Client: The target is a bacterial Asp/Glu/hydantoin racemase: MGNLALIHTVPPLIEVFNKLCADLLPGVQVMHILDEPLLKIIRKNPDSKREYLVQRLKDHVLAVEETGADVALVTCSSASPFVDDIREECSIPVLKIDDAMLAEAVRRGARIGVVATNRTTLDPTRQALERLAKSMGKDIEVITVFVEDALQPLIQGEGAVHDRKVKDAVKGLFTEVDVVVLAQASMARVLDIIKRPSLNT

The starting nanobody, numbered sequentially rather than by an antibody scheme: EVQLLESGGGLVQPGGSLRLSCAASGRLPLVNSMAWFRQAPGKERELVSEIFITGRLYYADSVKGRFTISRDNSKNTLYLQMNSLKPEDTAVYYCNALLPSKTAFEDYWGQGTLVTVSS

Modelled complex:
């Protein structure tokens, strides 16, 4: 079977993932690490504390390696930028929460559009797609679109305006790409993948 | 060591049905996706259908409505139910699993099972 380690920064995810793993991964042993302070440090001092944050995340992975974990999954999307820095120094695979969905996008198309409402997610998502494609032996082209005017309506409670702006950007891309990835910077949001011929937001 | 073993191929008449199975063995803590590919003589290998750990399904346009992919997670076994088979479906069908690696993901392949659709 196997041993899976999950690294969280918010308490409710333990229960969520216990349920998901019981349903999707029967017979896999699951272990959790919860580090609530990690998220607070990331939000306050991410750049000035980068070396500290990388080392702290690496120490969690090394700790679960000692218990026999076969793979570690970092469930905190805010910690995702630091995962790439530690992979080379760990003996087991370390996955980011988005890796599965980005791998799906690479599998489904050679021309991949990335639509984001927060500019800071575009480059990390492009880099992740390119790394995954290289690892999977596939040549891809990535086209990024920042929807500049979509975030503010969502903050102001105008979700329909936000959704319409995102939908329009996706429609504009589908004549040029095979698949679109919606890269949103919300902790409660999951990346979504839209097949080229049918765009249903 | 991960091993994939396909079964269920054979000779069938047009309009017939076959069910392919792929048994995955070894230490499998997390399988990101499993898929069926096929390769007809003189053609490149093509993705037929894929099931992701998230439950999302993919079907190539040429098989939509005729083929059904499913997975028994407790047995790590992948299935492909192929109905309304056509001569164009004749190919070697390969099982694929996408597993975590230190750099991202890594493909694992079975040896293939031959499906022949002929009068």
């Amino acid at each position: 079977m196997g041993n899976l380690a999950l690294i969280h920064t918010v308490p409710p995810l333990i229960e969520v993932f216990n349920k998901l793993c019981a349903d999707l991964l029967p017979g896999v042993q699951v272990m959790h690490i919860l580090d609530e302070p990690l998220l607070k440090i990331i939000r306050k001092n991410p750049d000035s504390k980068r070396e500290y944050l990388v080392q702290r995340l690496k120490d969690h992975v090394l700790a679960v390696e000692e218990t026999g974990a076969d793979v570690a999954l970092v469930t905190c999307s805010s910690a995702s930028p630091f995962v790439d820095d530690i992979r080379e120094e760990c003996s087991i695979p370390v996955l980011k929460i988005d890796d599965a969905m980005l791998a799906e996008a690479v599998r489904r198309g050679a021309r991949i559009g990335v639509v984001a409402t927060n500019r800071t997610t575009l480059d990390p998502t492009r880099q992740a797609l390119e790394r995954l494609a290289k690892s999977m032996g596939k040549d891809i082209e990535v086209i990024t679109v920042f929807v500049e005017d979509a975030l503010q309506p969502l903050i102001q409670g105008e979700g329909a305006v936000h959704d319409r702006k995102v939908k329009d950007a996706v429609k504009g891309l589908f004549t040029e790409v095979d698949v679109v990835v919606l890269a949103q910077a919300s902790m409660a949001r999951v990346l979504d993948i839209i097949k080229r011929p049918s765009l249903n937001t | 060591e991960v091993q994939l073993l396909e079964s269920g191929g054979g000779l069938v008449q047009p309009g017939g049905s076959l069910r392919l199975s792929c048994a995955a063995s070894g230490r499998l803590p997390l399988v990101n996706s499993m898929a069926w590919f096929r390769q007809a003589p003189g053609k490149e290998r093509e993705l037929v259908s894929e099931i992701f750990i998230t439950g999302r399904l993919y079907y190539a346009d040429s098989v939509k409505g005729r083929f059904t992919i499913s997975r028994d997670n407790s047995k790590n076994t992948l299935y492909l139910q192929m109905n309304s088979l056509k001569p164009e479906d004749t190919a070697v069908y390969y099982c694929n699993a996408l597993l975590p690696s230190k750099t991202a993901f890594e493909d694992y392949w079975g040896q293939g099972t031959l499906v022949t659709v002929s009068s």

Consultant: All structures and binding outcomes here are computed predictions, not measurements.

Client: How does a variant with P29K in CDR1 and F105T in CDR3 fare?

Consultant: It underperforms the start by far in silico, with no reliable docking. Binder Pro29 rests against target Gly2, Asp70 and Val71, while Phe105 nestles among target Leu95, Asp99, Ala103 and Leu132. Threonine probably cannot fill that space, though the lysine could also be responsible.

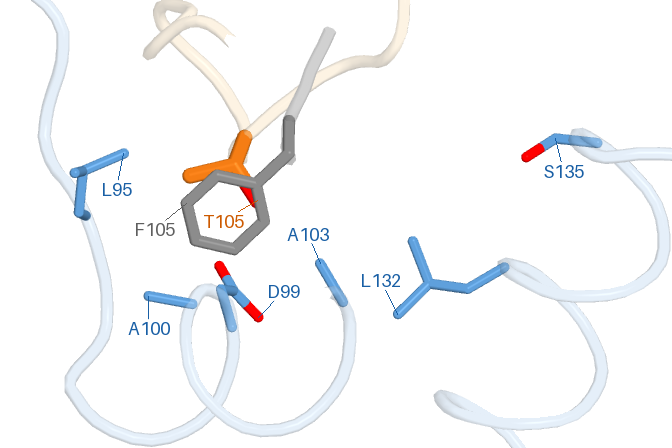
F105T near target Leu95, Ala103 and Leu132, with the old side chain gray, the new one orange and target residues blue. The close-ups each come from a single predicted structure, whose polar contacts are dashed; the text counts only contacts that most of the models share.

Client: What about P29S with N96D in CDR3?

Consultant: This pair outperforms the start in silico and becomes the reference. Binder position 96 trades a hydrogen bond to target Arg107 for a salt bridge, a plausible source of the gain. Ser29 only grazes target Met1 and Gly2, but neighbouring Leu30 now meets target Gly2 and Val28. Neither substitution is tested alone.

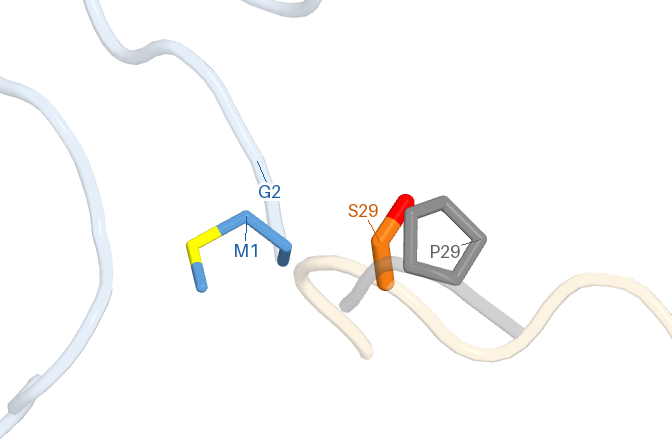
P29S near target Met1 and Gly2, with the old binder laid onto the new pose.

Client: And A35S in CDR1, with D96L and L98F in CDR3?

Consultant: The variant underperforms heavily in silico and has no dependable pose. All three binder positions lie by target Arg107. Leucine cannot keep Asp96's salt bridge, and phenylalanine may crowd the spot where Leu98 leans on the arginine.

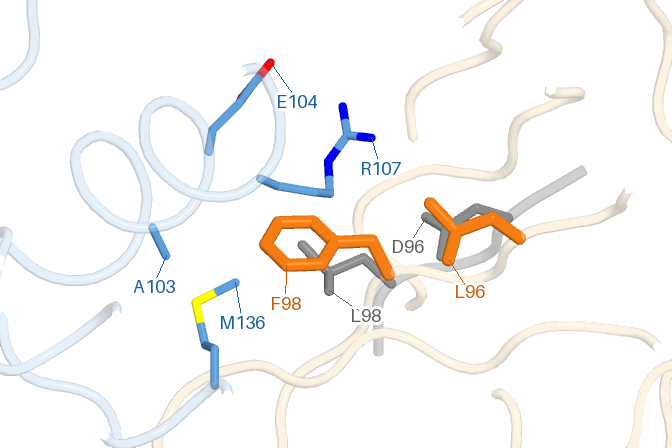
L98F and D96L near target Ala103, Glu104, Arg107 and Met136.

Client: Suppose CDR2 takes F52H and R56H?

Consultant: In silico, that underperforms badly, leaving the placement uncertain. Binder Phe52 lies against target Glu104, and Arg56 forms a salt bridge with it. Histidine is shorter than arginine and mostly neutral, so losing that bridge is one possible cause.

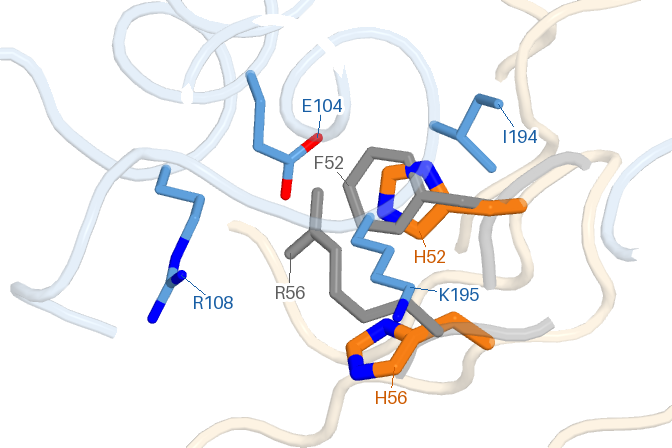
R56H and F52H near target Glu104 and Arg108.

Client: What does A35L do alone?

Consultant: It underperforms by a wide margin in silico. Binder Ala35 only brushes target Arg107, and with leucine no convincing complex emerges. The larger side chain may crowd the arginine or disturb the nanobody's own fold.

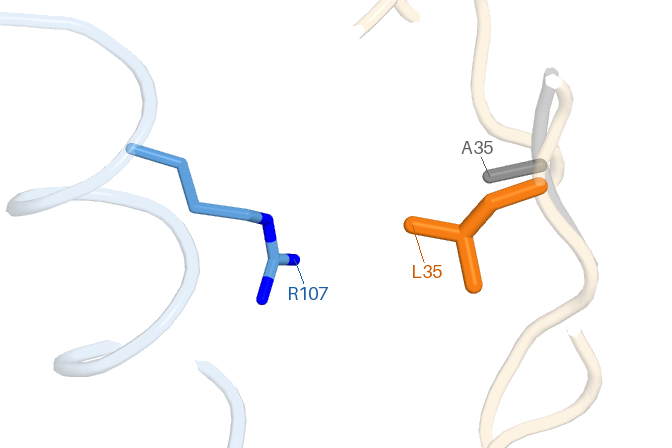
A35L beside target Arg107.

Client: And P100Y in CDR3?

Consultant: This variant greatly underperforms in silico, without a trustworthy pose. Binder Pro100 fits against a hydrophobic patch of target Val71, Pro93 and Leu95. Its compact ring, which also restrains the loop, seems to suit the patch better than a long aromatic.

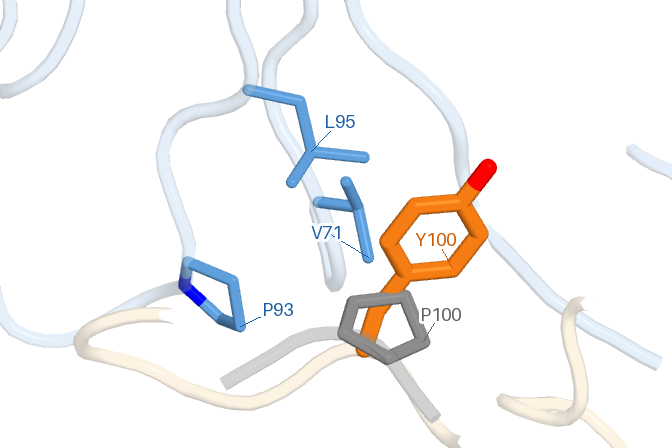
P100Y near target Val71, Pro93 and Leu95, with the variant laid onto the earlier design's pose.

Client: How about Y58G in CDR2 with L98F?

Consultant: Together they underperform severely in silico, and the docking is unresolved. Glycine removes the binder ring that covers target Arg108 and Lys195, while Phe98 again replaces a contact with target Arg107. Both variants containing L98F fare poorly, but neither isolates it.

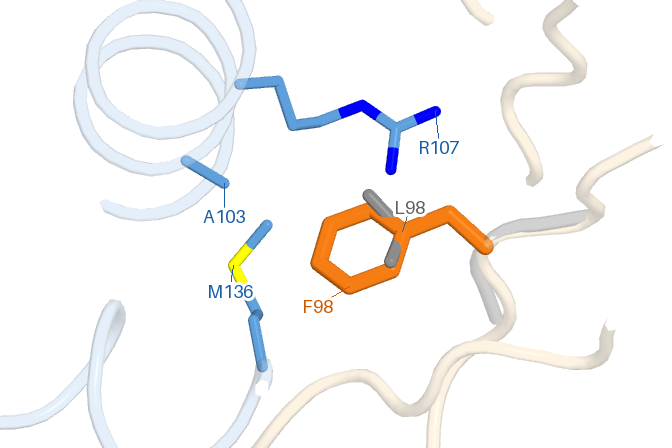
L98F near target Ala103, Arg107 and Met136, with the variant laid onto the earlier design's pose.

Client: What comes of P100D and A104H in CDR3?

Consultant: The pair sharply underperforms in silico, yielding no credible pose. Aspartate would bring charge to proline's hydrophobic patch. Binder Ala104 skims target Arg87, Leu95, Asp99 and Leu132, where histidine may lack room.

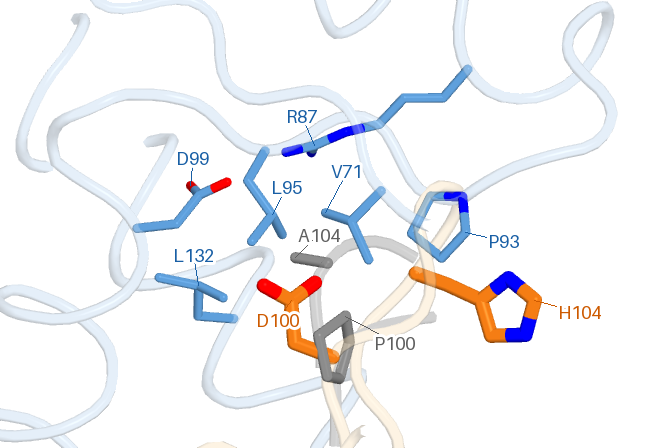
P100D and A104H near target Val71, Pro93, Leu95 and Asp99, with the variant laid onto the earlier design's pose.

Client: And D96N, K102L and D107E, all in CDR3?

Consultant: That variant underperforms by far in silico, with no settled pose. Binder Asp96 and Asp107 both form salt bridges with target Arg107; one loses its charge and the other lengthens. Leucine also lacks the amine with which Lys102 can hydrogen-bond to target Cys90's backbone. The causes cannot be separated.

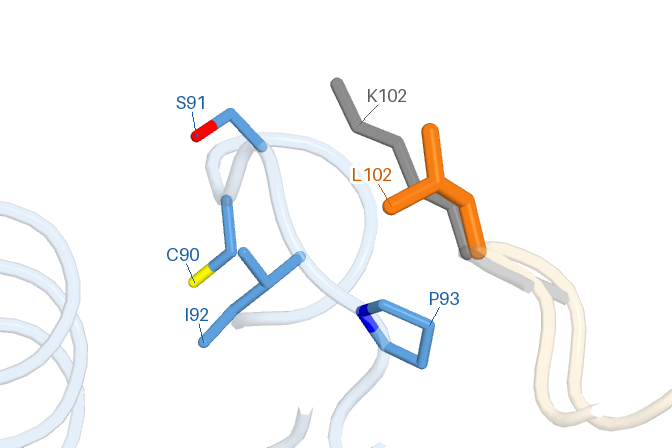
K102L near target Cys90, Ser91 and Pro93.

Client: What about D107N by itself?

Consultant: It outperforms the reference in silico and is carried forward. Binder Asn107 exchanges the salt bridge for hydrogen bonds to target Arg107 and the backbone of Met136. An amide can donate as well as accept, and the arginine still has binder Glu50 and Asp96 as partners, so this charge appears dispensable.

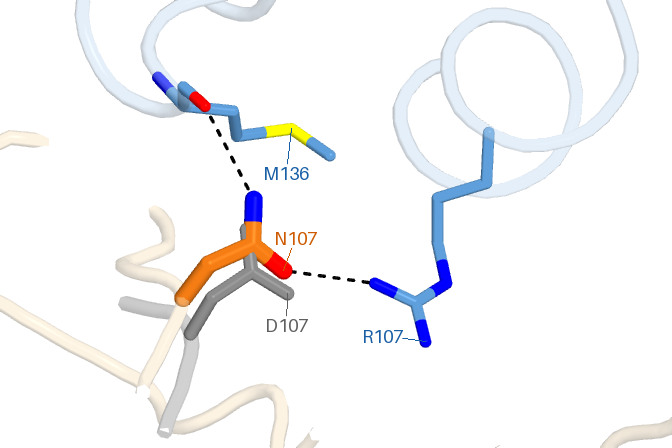
D107N beside target Arg107 and Met136.

Client: And K102P?

Consultant: Here the variant underperforms in silico. Binder Lys102 bonds to target Cys90's backbone and lies along Ser91, whereas proline makes only faint contact with target Arg87 and Pro93. The lost hydrogen bond is a likely cost.

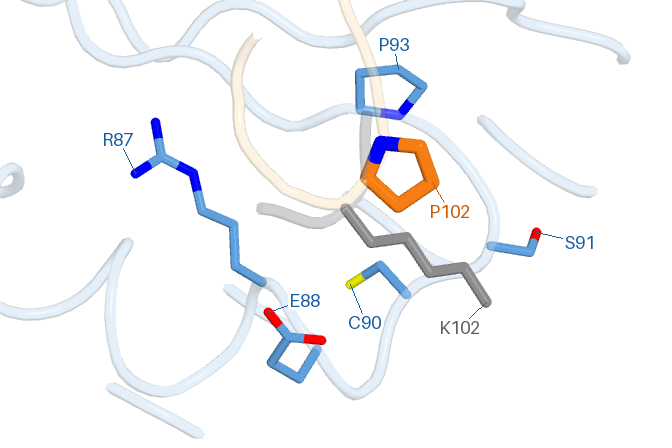
K102P near target Arg87, Cys90, Ser91 and Pro93.

Client: What if CDR1 takes L30F and N32Y?

Consultant: The pair outperforms in silico, making this the reference. Binder Phe30 keeps leucine's contacts with target Gly2, Val28 and Val71 and adds Asn3, Leu4 and Asp70. Tyr32 settles against target Ala100, which asparagine hardly reaches, and hydrogen-bonds to Glu104. The rings presumably fill spare room, together outweighing the loss of binder Asn107's bond to target Arg107.

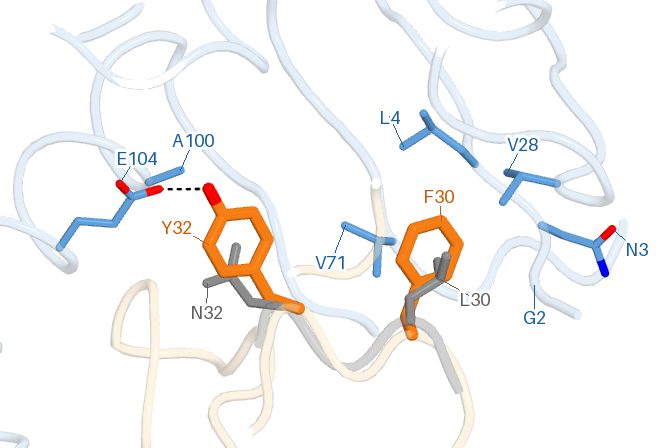
L30F and N32Y near target Gly2, Leu4, Val28, Val71, Ala100 and Glu104.

Client: How does K102P do on this reference?

Consultant: It again underperforms in silico. The bond to target Cys90 disappears and proline merely grazes target Arg87, supporting the idea that lysine's reach matters.

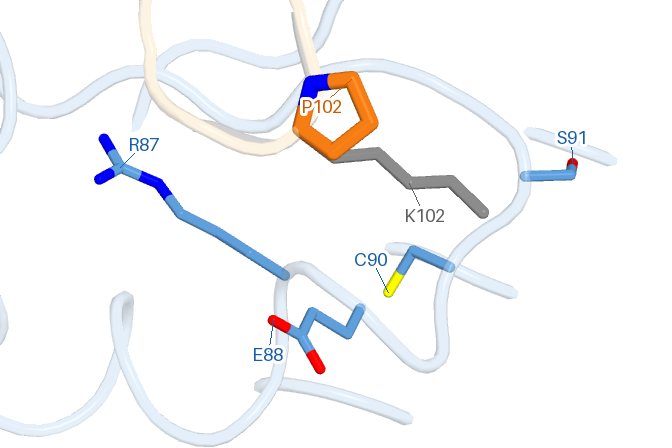
K102P near target Arg87, Cys90 and Ser91.

Client: And F52Y, with T103R and E106T in CDR3?

Consultant: This variant outperforms the reference in silico and replaces it. Binder Tyr52 keeps the ring against target Glu104 and adds a hydrogen bond to Arg108. The longer Arg103 lies more fully against target Ser135 than threonine does, and Thr106 just reaches that serine, where glutamate has no lasting contact. Any of these may contribute.

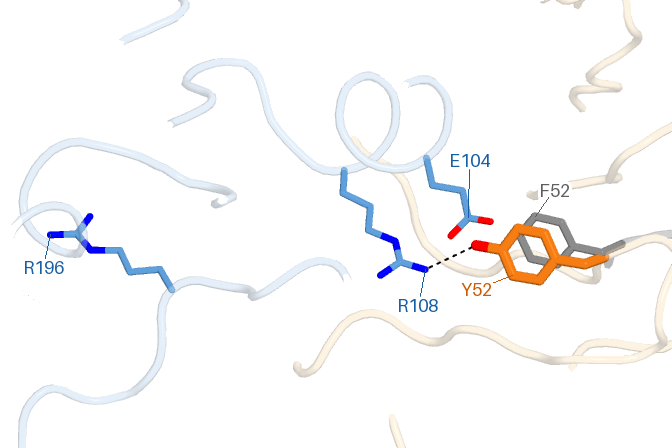
F52Y beside target Glu104 and Arg108.

Client: What about Y52P?

Consultant: In silico it underperforms. Proline scarcely reaches target Glu104 or Arg108, giving up both the ring contact and the hydrogen bond. Binder Glu50 gains a salt bridge to target Arg108, but that apparently does not compensate.

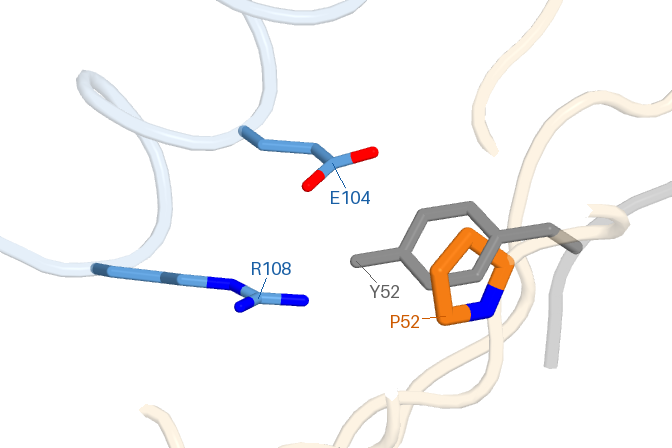
Y52P beside target Glu104 and Arg108.

Client: Which design is best overall?

Consultant: The one carrying P29S, L30F, N32Y, F52Y, N96D, T103R, E106T and D107N, which far outperforms the start in silico and has a confidently modelled interface: EVQLLESGGGLVQPGGSLRLSCAASGRLSFVYSMAWFRQAPGKERELVSEIYITGRLYYADSVKGRFTISRDNSKNTLYLQMNSLKPEDTAVYYCDALLPSKRAFTNYWGQGTLVTVSS

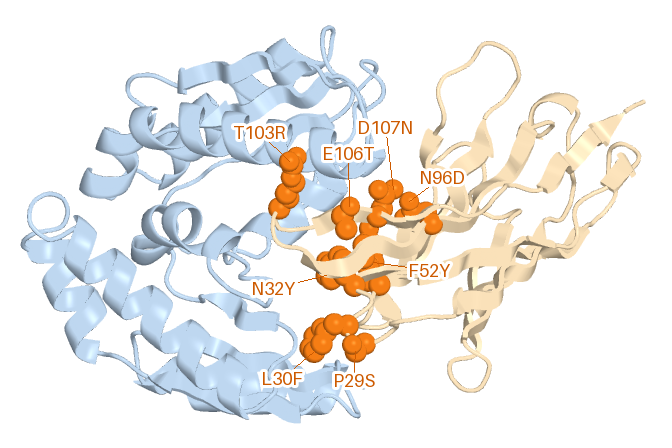
The final complex, with the target pale blue, the binder pale orange and side chains that differ from the start as orange spheres.

Client: So what does this target want from a binder?

Consultant: The predictions favor surrounding target Arg107 with acidic binder residues at 50 and 96 and hydrophobic ones at 37, 47 and 98. Target Glu104 and Arg108 suit tyrosines at binder positions 32, 52 and 58, plus Arg56 for the glutamate. The hydrophobic surface running from target Val28 through Leu95 to Leu132 takes binder Phe30, Pro100 and Phe105. At the edges, Lys102 and a neutral Asn107 are preferred.

The predictions disfavor bulk at binder position 35, replacing Pro100, and proline at 52 or 102. Shrinking Tyr58 or Phe105, enlarging Leu98 and removing the charge at 56 or 96 also look risky, though that evidence comes from combined substitutions.